Researcher: The target is a tetratricopeptide repeat protein from Psychrobacter sanguinis, possibly just one domain of it. The site is a mostly helical surface near its C-terminal end, and the binder is a nanobody, numbered sequentially along its chain.

Target: NSSLYLLTFLVMVNSYLSSLVYQAFVYGFFSIHQYLKSANQGYVDAQFNMGVMYHTGVAGITDLEKAAKWYIEAAGQGHADARHNLDLITL

Starting nanobody: QVQLQESGGGLVQAGGSLRLSCAASGNISSFLLMGWYRQAPGKEREFVAGIFKGILLYADSVKGRFTISRDNAKNTVYLQMNSLKPEDTAVYYCAAFPRGKSEDYWGQGTQVTVSS

Here is the predicted structure of the unmutated complex.
Amino acid sequence: NSSLYLLTFLVMVNSYLSSLVYQAFVYGFFSIHQYLKSANQGYVDAQFNMGVMYHTGVAGITDLEKAAKWYIEAAGQGHADARHNLDLITL
Amino acid sequence: QVQLQESGGGLVQAGGSLRLSCAASGNISSFLLMGWYRQAPGKEREFVAGIFKGILLYADSVKGRFTISRDNAKNTVYLQMNSLKPEDTAVYYCAAFPRGKSEDYWGQGTQVTVSS
């Protein structure tokens, strides 16, 4: 029964750690790692997302130089939103 | 309209140096970015070095080896490439990104080949 297994899993997660804090850490690190792998392979939307992560500070600390570099990579592949966000960066 | 013309590419042995030039037909001092991208066979175009709002930016792979500069009187941007590696082999493109709604400008490309 898939619903019972899912419910049991969710109860176990909540029992061990504050589930919101735990899930935010796991989800955030996993997403950054996956975006970084794809961005390094040249996937333009991942490059844009890396730029947004550094621009907004969602990956920890805001880093506008790294944000600009990722937006520049994506803009060079024709990404219009990356070009727009690049214009907003002040270094 | 701005037109970009690259020059200075060629064949060089690993450890050697080349200097690329990009001459622009118009004023380049107000662009968001003017700089260099490169594309190796089978790979996506990637950023190399640029002047972004007056700030010099470099890809990690070339930092410490390549130097970008600009001569506003000549409307020309230069890329000094030292300690060249076979991995630097690519077609190098000059690019200029204006502010606002204007289209991006690209040169025709210049081949750089670094032999081992």
């Amino acid at each position: 029964n898939s619903s019972l297994y899912l419910l049991t899993f969710l109860v176990m997660v909540n029992s061990y750690l504050s589930s919101l804090v735990y899930q935010a850490f796991v989800y955030g690190f996993f997403s950054i790692h996956q975006y970084l792998k794809s961005a390094n392979q040249g996937y333009v939307d991942a490059q844009f997302n890396m730029g947004v992560m550094y621009h907004t500070g969602v990956a920890g600390i805001t880093d506008l130089e790294k944000a600009a570099k990722w937006y520049i990579e994506a803009a060079g592949q024709g990404h219009a939103d990356a070009r727009h966000n690049l214009d907003l960066i002040t270094l | 309209q701005v037109q970009l013309q690259e020059s200075g590419g060629g064949l060089v042995q690993a450890g050697g140096s080349l200097r690329l030039s990009c001459a622009a037909s118009g004023n380049i001092s107000s662009f968001l970015l003017m700089g260099w991208y490169r594309q190796a066979p089978g790979k996506e175009r990637e950023f190399v070095a640029g002047i972004f709002k007056g700030i010099l930016l470099y890809a990690d792979s070339v930092k410490g080896r390549f130097t970008i500069s600009r001569d506003n009187a000549k409307n020309t941007v230069y890329l000094q490439m030292n300690s060249l590696k076979p991995e630097d082999t690519a077609v190098y493109y000059c690019a200029a990104f204006p502010r606002g709604k204007s289209e991006d400008y690209w040169g025709q490309g210049t081949q750089v080949t670094v032999s081992s």

Modeller: Every structure and binding effect I describe is computed rather than measured. Each variant is compared with the template, the best design up to that point.

Researcher: The binder's L56, in CDR2, makes no lasting contact with the target. Is L56->T worth synthesizing for tighter binding?

Modeller: No, it is predicted to bind far worse, and the complex has no reliable placement. The contacts don't explain this; perhaps leucine supports the loop's shape.

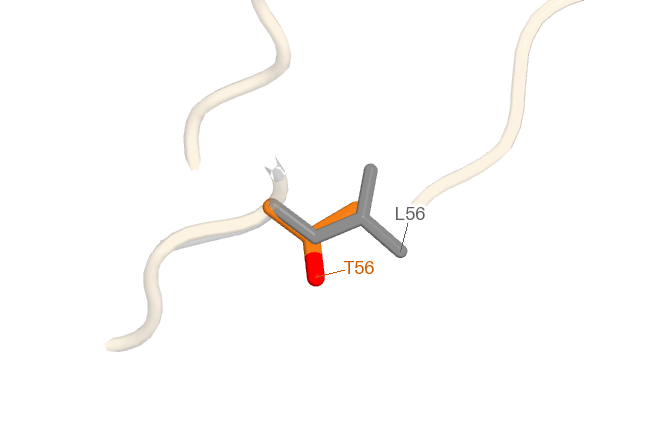
L56->T overlaid on the template's pose, with the old side chain gray and the new one orange; target residues, blue in these close-ups, are too distant to appear. Only one of the repeated predictions is pictured each time, with dashes for its possible hydrogen bonds; the discussion ignores those that don't recur across predictions.

Researcher: The binder's F52, also in CDR2, rests against the target's L86, I89 and L91. Good or bad for binding: F52->H?

Modeller: Very bad, by prediction. The docking becomes uncertain. Histidine keeps a ring but is smaller and more polar, probably a poor match for three hydrocarbon side chains.

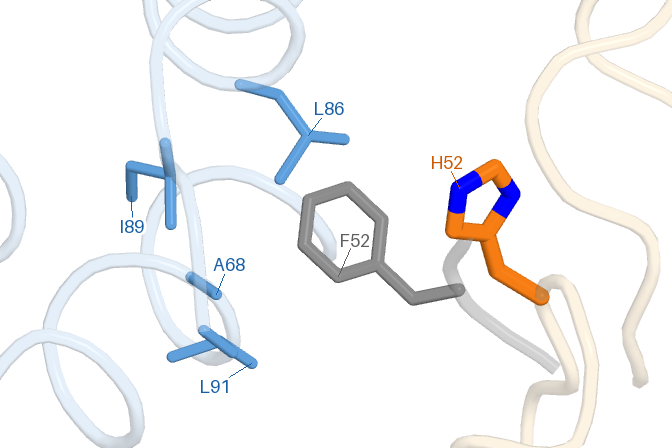
F52->H overlaid on the template's pose, with the target's A68, L86, I89 and L91.

Researcher: Next door, K53 touches the target's D87 and hydrogen-bonds to the backbone of D87 and I89. Will K53->I let the binder engage more strongly?

Modeller: No, much less strongly in the prediction, with no dependable binding geometry. Isoleucine's side chain cannot donate hydrogen bonds, so it likely leaves those backbone carbonyls without a partner.

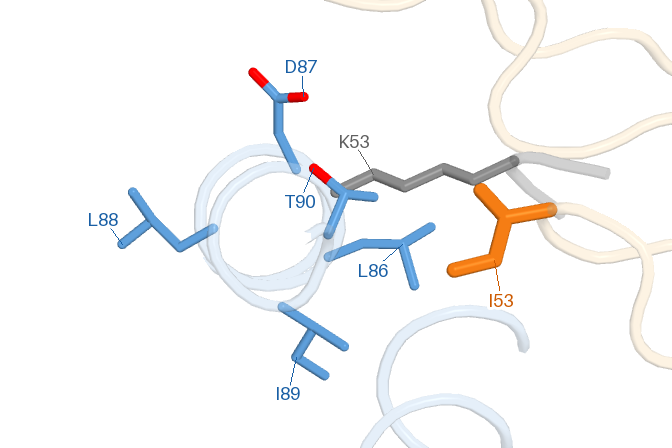
K53->I with the target's L86, D87, L88, I89 and T90.

Researcher: Quick question: F97 in CDR3 lies against the target's A75 and R83. Does F97->I make the binder bind better?

Modeller: No, it is expected to bind worse, and its position on the target is unresolved. Isoleucine is hydrophobic too, but probably cannot replace a flat ring against alanine and arginine.

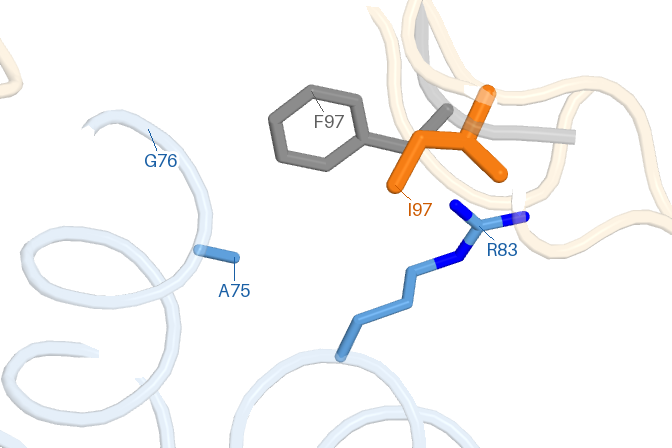
F97->I overlaid on the template's pose, with the target's A75, G76 and R83.

Researcher: In CDR2, I55 touches the target's L91. Is I55->M worth making?

Modeller: Yes, likely worth it: predicted binding improves, and this becomes the template. M55 keeps L91 and also reaches the target's E65, plausibly because methionine is longer and more flexible.

Other contacts shift too. The binder's L57 gains the target's K69, F97 gains L86, and G100 forms a backbone hydrogen bond with D87. Meanwhile, the binder's E44 leaves G42, and D87 loses its hydrogen bond from K53 and its salt bridge with R99. The gain may partly reflect this resettling.

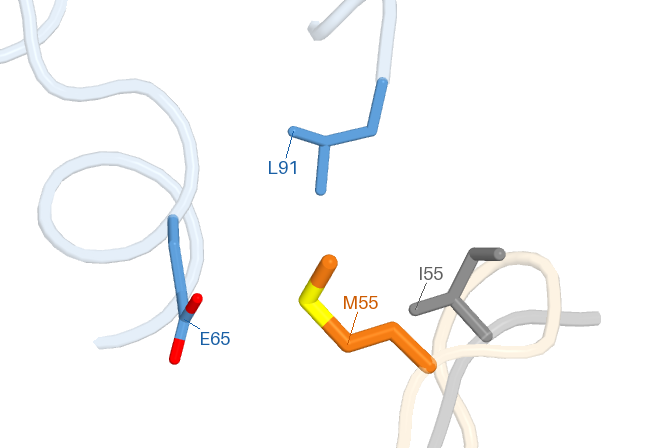
I55->M with the target's E65 and L91.

Researcher: The binder's F97 now touches A75, R83 and L86. Is F97->N good or bad?

Modeller: Bad, with a large predicted loss and no trustworthy docking. A small polar amide presumably cannot cover the surface that the ring covers.

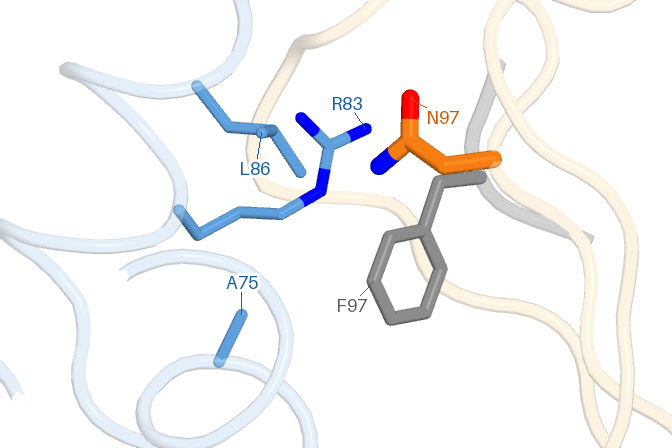
F97->N overlaid on the template's pose, with the target's A75, R83 and L86.

Researcher: With the same three contacts at stake, will F97->S strengthen the interaction?

Modeller: No, the modelled interaction is far weaker, and the binder finds no clear position. Serine is smaller still and likely leaves a gap between the target's A75 and L86.

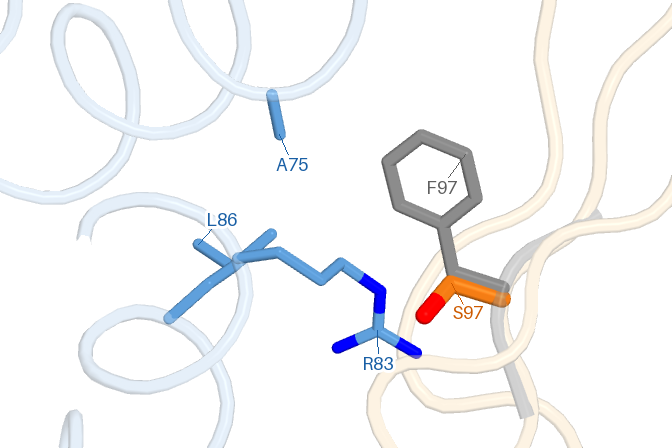
F97->S overlaid on the template's pose, with the target's A75, R83 and L86.

Researcher: L33 in CDR1 contacts the target's I72. Does L33->I improve binding?

Modeller: No, computed binding is far worse, and the arrangement of the complex is in doubt. The two residues are isomers, so shape is the likely issue: isoleucine branches closer to the backbone and may meet I72 awkwardly.

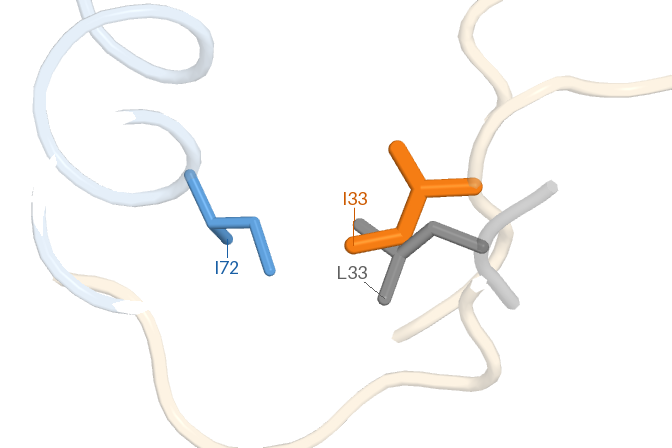
L33->I with the target's I72.

Researcher: Its neighbor L32 sits against the target's L86 and D87. Would L32->Y be worth synthesizing?

Modeller: No, it probably binds far worse. The prediction gives no reliable complex, perhaps because tyrosine's ring is too bulky for the space beside that helix.

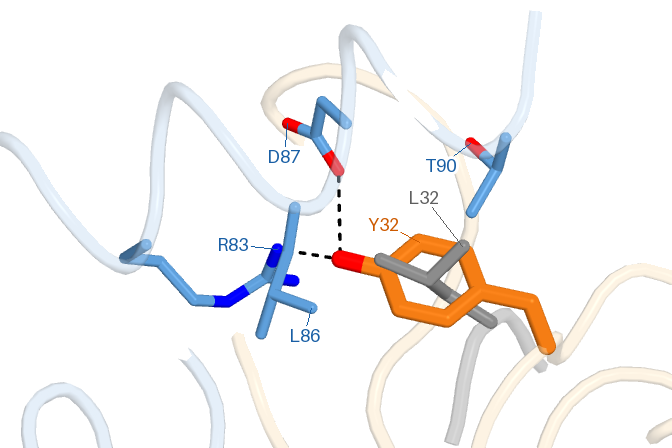
L32->Y with the target's R83, L86, D87 and T90.

Researcher: Back to the binder's F97, against A75, R83 and L86. Good or bad: F97->L?

Modeller: Very bad in the prediction, again without a settled placement. Two aliphatic and two polar replacements all lose ground, which suggests the ring's size and flatness matter beyond hydrophobicity.

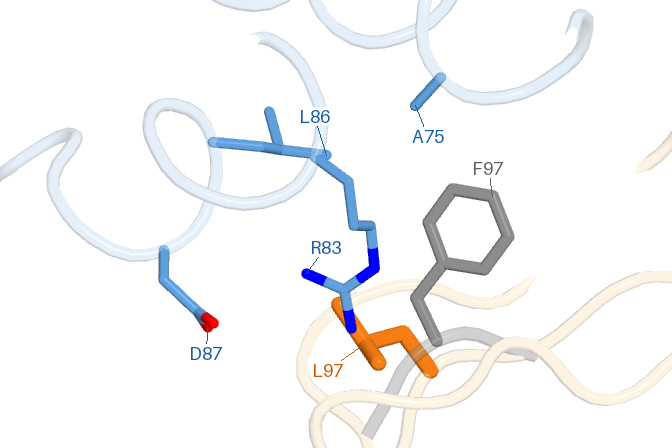
F97->L overlaid on the template's pose, with the target's A75, R83, L86 and D87.

Researcher: In this template, the binder's F52 touches A68 and I72 as well as L86, I89 and L91. Will F52->T give a stronger hold?

Modeller: No, a much weaker one is expected, with uncertain docking. Like histidine, threonine is smaller and more polar than phenylalanine, and probably cannot fill this hydrophobic patch.

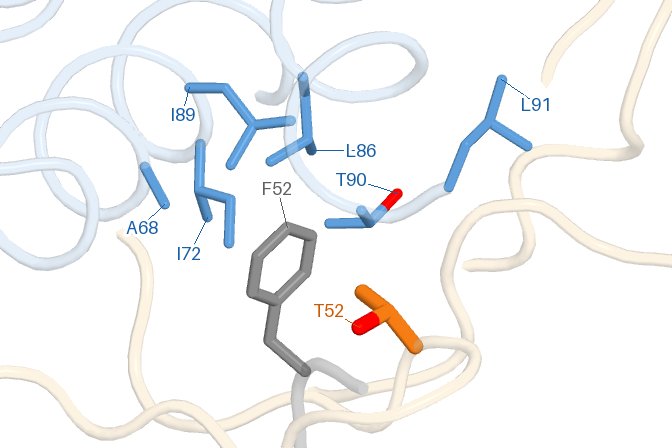
F52->T with the target's A68, I72, L86, I89, T90 and L91.

Researcher: The binder's K53 now hydrogen-bonds only to the backbone of the target's I89. Does K53->R make it bind better?

Modeller: Yes, predicted binding goes up greatly, and this becomes the template, with M55 retained. R53 hydrogen-bonds to the backbone of both D87 and I89, and also leans against I89. Arginine's broad guanidinium group has several donors, which likely lets it span two carbonyls where a helix ends. That also fits the loss with isoleucine, whose side chain has none.

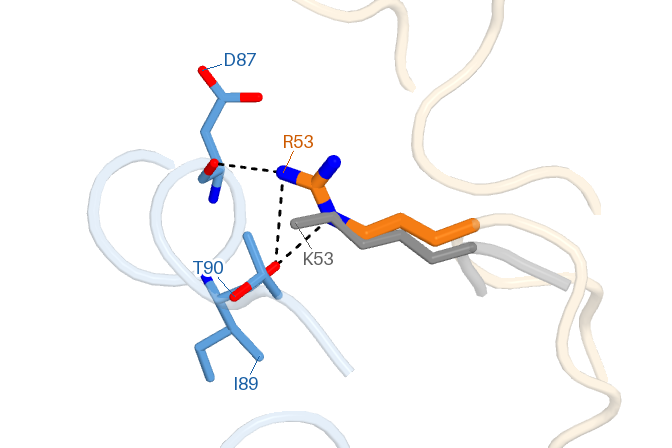
K53->R with the target's D87, I89 and T90.

Researcher: G100 in CDR3 now only grazes the target's D87. Is G100->S worth making?

Modeller: Probably not; predicted binding looks unchanged, so the template keeps glycine. S100 makes no persistent target contact. A small side chain seems tolerated here but adds nothing.

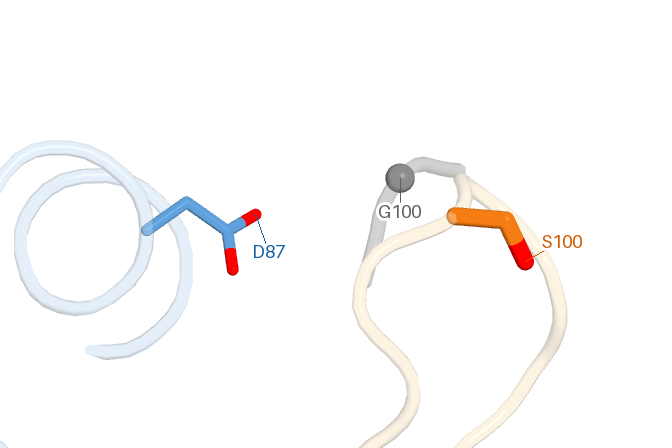
G100->S with the target's D87.

Researcher: D104, also in CDR3, lies against the target's R83 and forms a salt bridge with it. Good or bad: D104->Q?

Modeller: Bad, by a wide predicted margin. Q104 hydrogen-bonds to the backbone of the target's A75 instead. The binder's K101 gains a backbone hydrogen bond with R83, and its K63 no longer sits near the like-charged K69 of the target. Those changes apparently cannot make up for losing the charge pair.

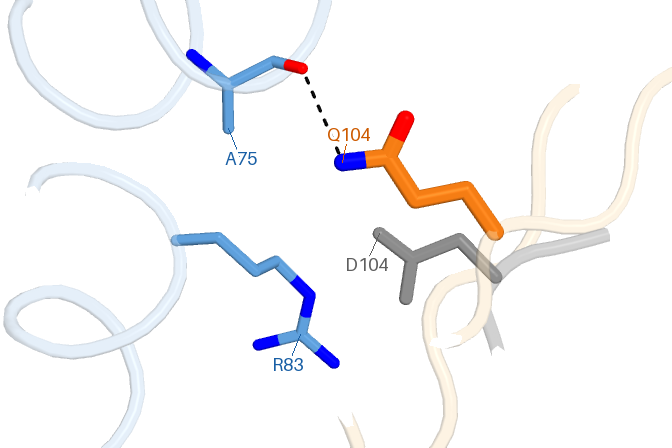
D104->Q with the target's A75 and R83.

Researcher: The binder's L32 still touches L86 and D87. Will L32->V let it engage more strongly?

Modeller: No, about as strongly in the prediction, so leucine stays. V32 just brushes D87, and the binder's K63 again loses its proximity to the target's K69. Taken with tyrosine, this suggests position 32 tolerates trimming better than added bulk.

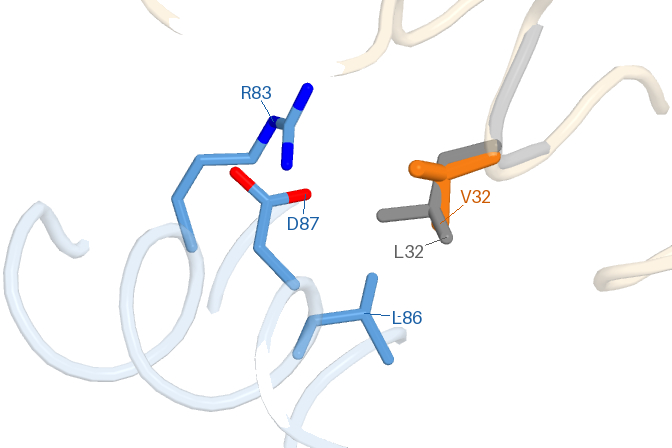
L32->V with the target's R83, L86 and D87.

Researcher: And L33, still against the target's I72: does L33->A help binding?

Modeller: No, it is predicted to bind far worse, with no convincing orientation. Alanine is probably too short to reach I72. Since isoleucine also loses heavily, both leucine's length and its shape seem to count.

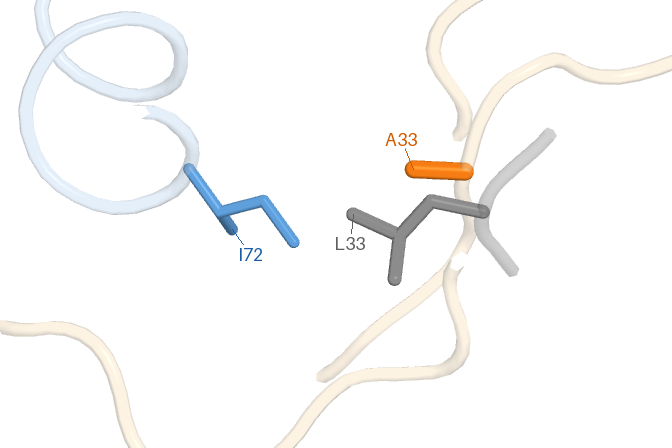
L33->A with the target's I72.

Researcher: The binder's G100 has just that light touch on D87. Is G100->L worth synthesizing?

Modeller: No, it probably binds far worse. L100 makes no stable target contact, but neither does serine, so contacts don't explain the difference. The larger side chain may disturb CDR3's conformation.

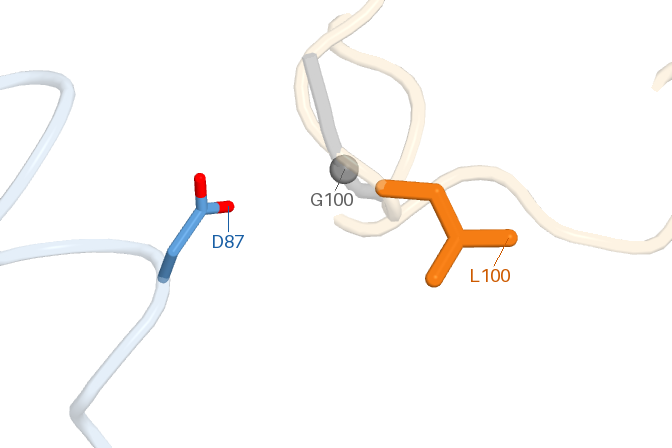
G100->L with the target's D87.

Researcher: Which design comes out best overall?

Modeller: The one carrying I55->M and K53->R. It is predicted to bind far better than the starting nanobody, and its modelled interface is confident.

Final design: QVQLQESGGGLVQAGGSLRLSCAASGNISSFLLMGWYRQAPGKEREFVAGIFRGMLLYADSVKGRFTISRDNAKNTVYLQMNSLKPEDTAVYYCAAFPRGKSEDYWGQGTQVTVSS

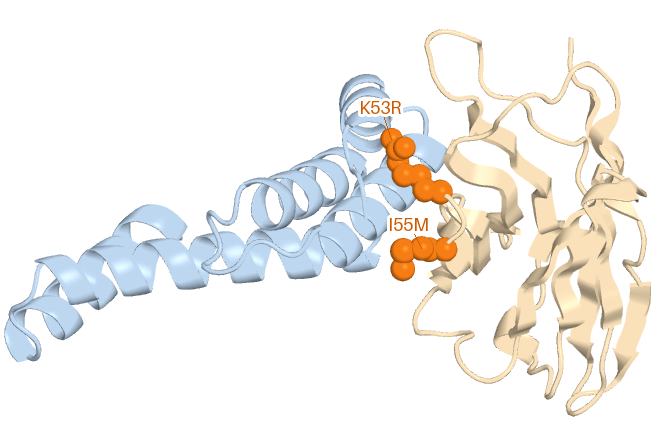
The whole final complex, with the target pale blue, the binder pale orange and the side chains that differ from the start as orange spheres.

Researcher: What does this target want from a binder?

Modeller: The predictions favor closely fitted hydrophobic side chains flanked by specific polar contacts. The binder's F52 covers the target's A68, I72, L86, I89 and L91, while F97 covers A75, R83 and L86; both positions prefer phenylalanine to everything tried. Position 33 favors leucine against I72, and position 55 methionine beside L91. For the polar contacts, they favor arginine at 53, bonding to the backbone of D87 and I89, and aspartate at 104, pairing with R83.

The framework also takes part, though no mutation tests it: the binder's Y37 and F47 meet the target's I72, W106 meets G76, and D60 forms a salt bridge with K69.

The predictions argue against shrinking either phenylalanine, reshaping L33, removing the donors at 53 or neutralizing D104. They also disfavor bulk at 32 and 100, where valine and serine, respectively, are tolerated. And they favor keeping L56, a reminder that a residue without steady target contact can still matter.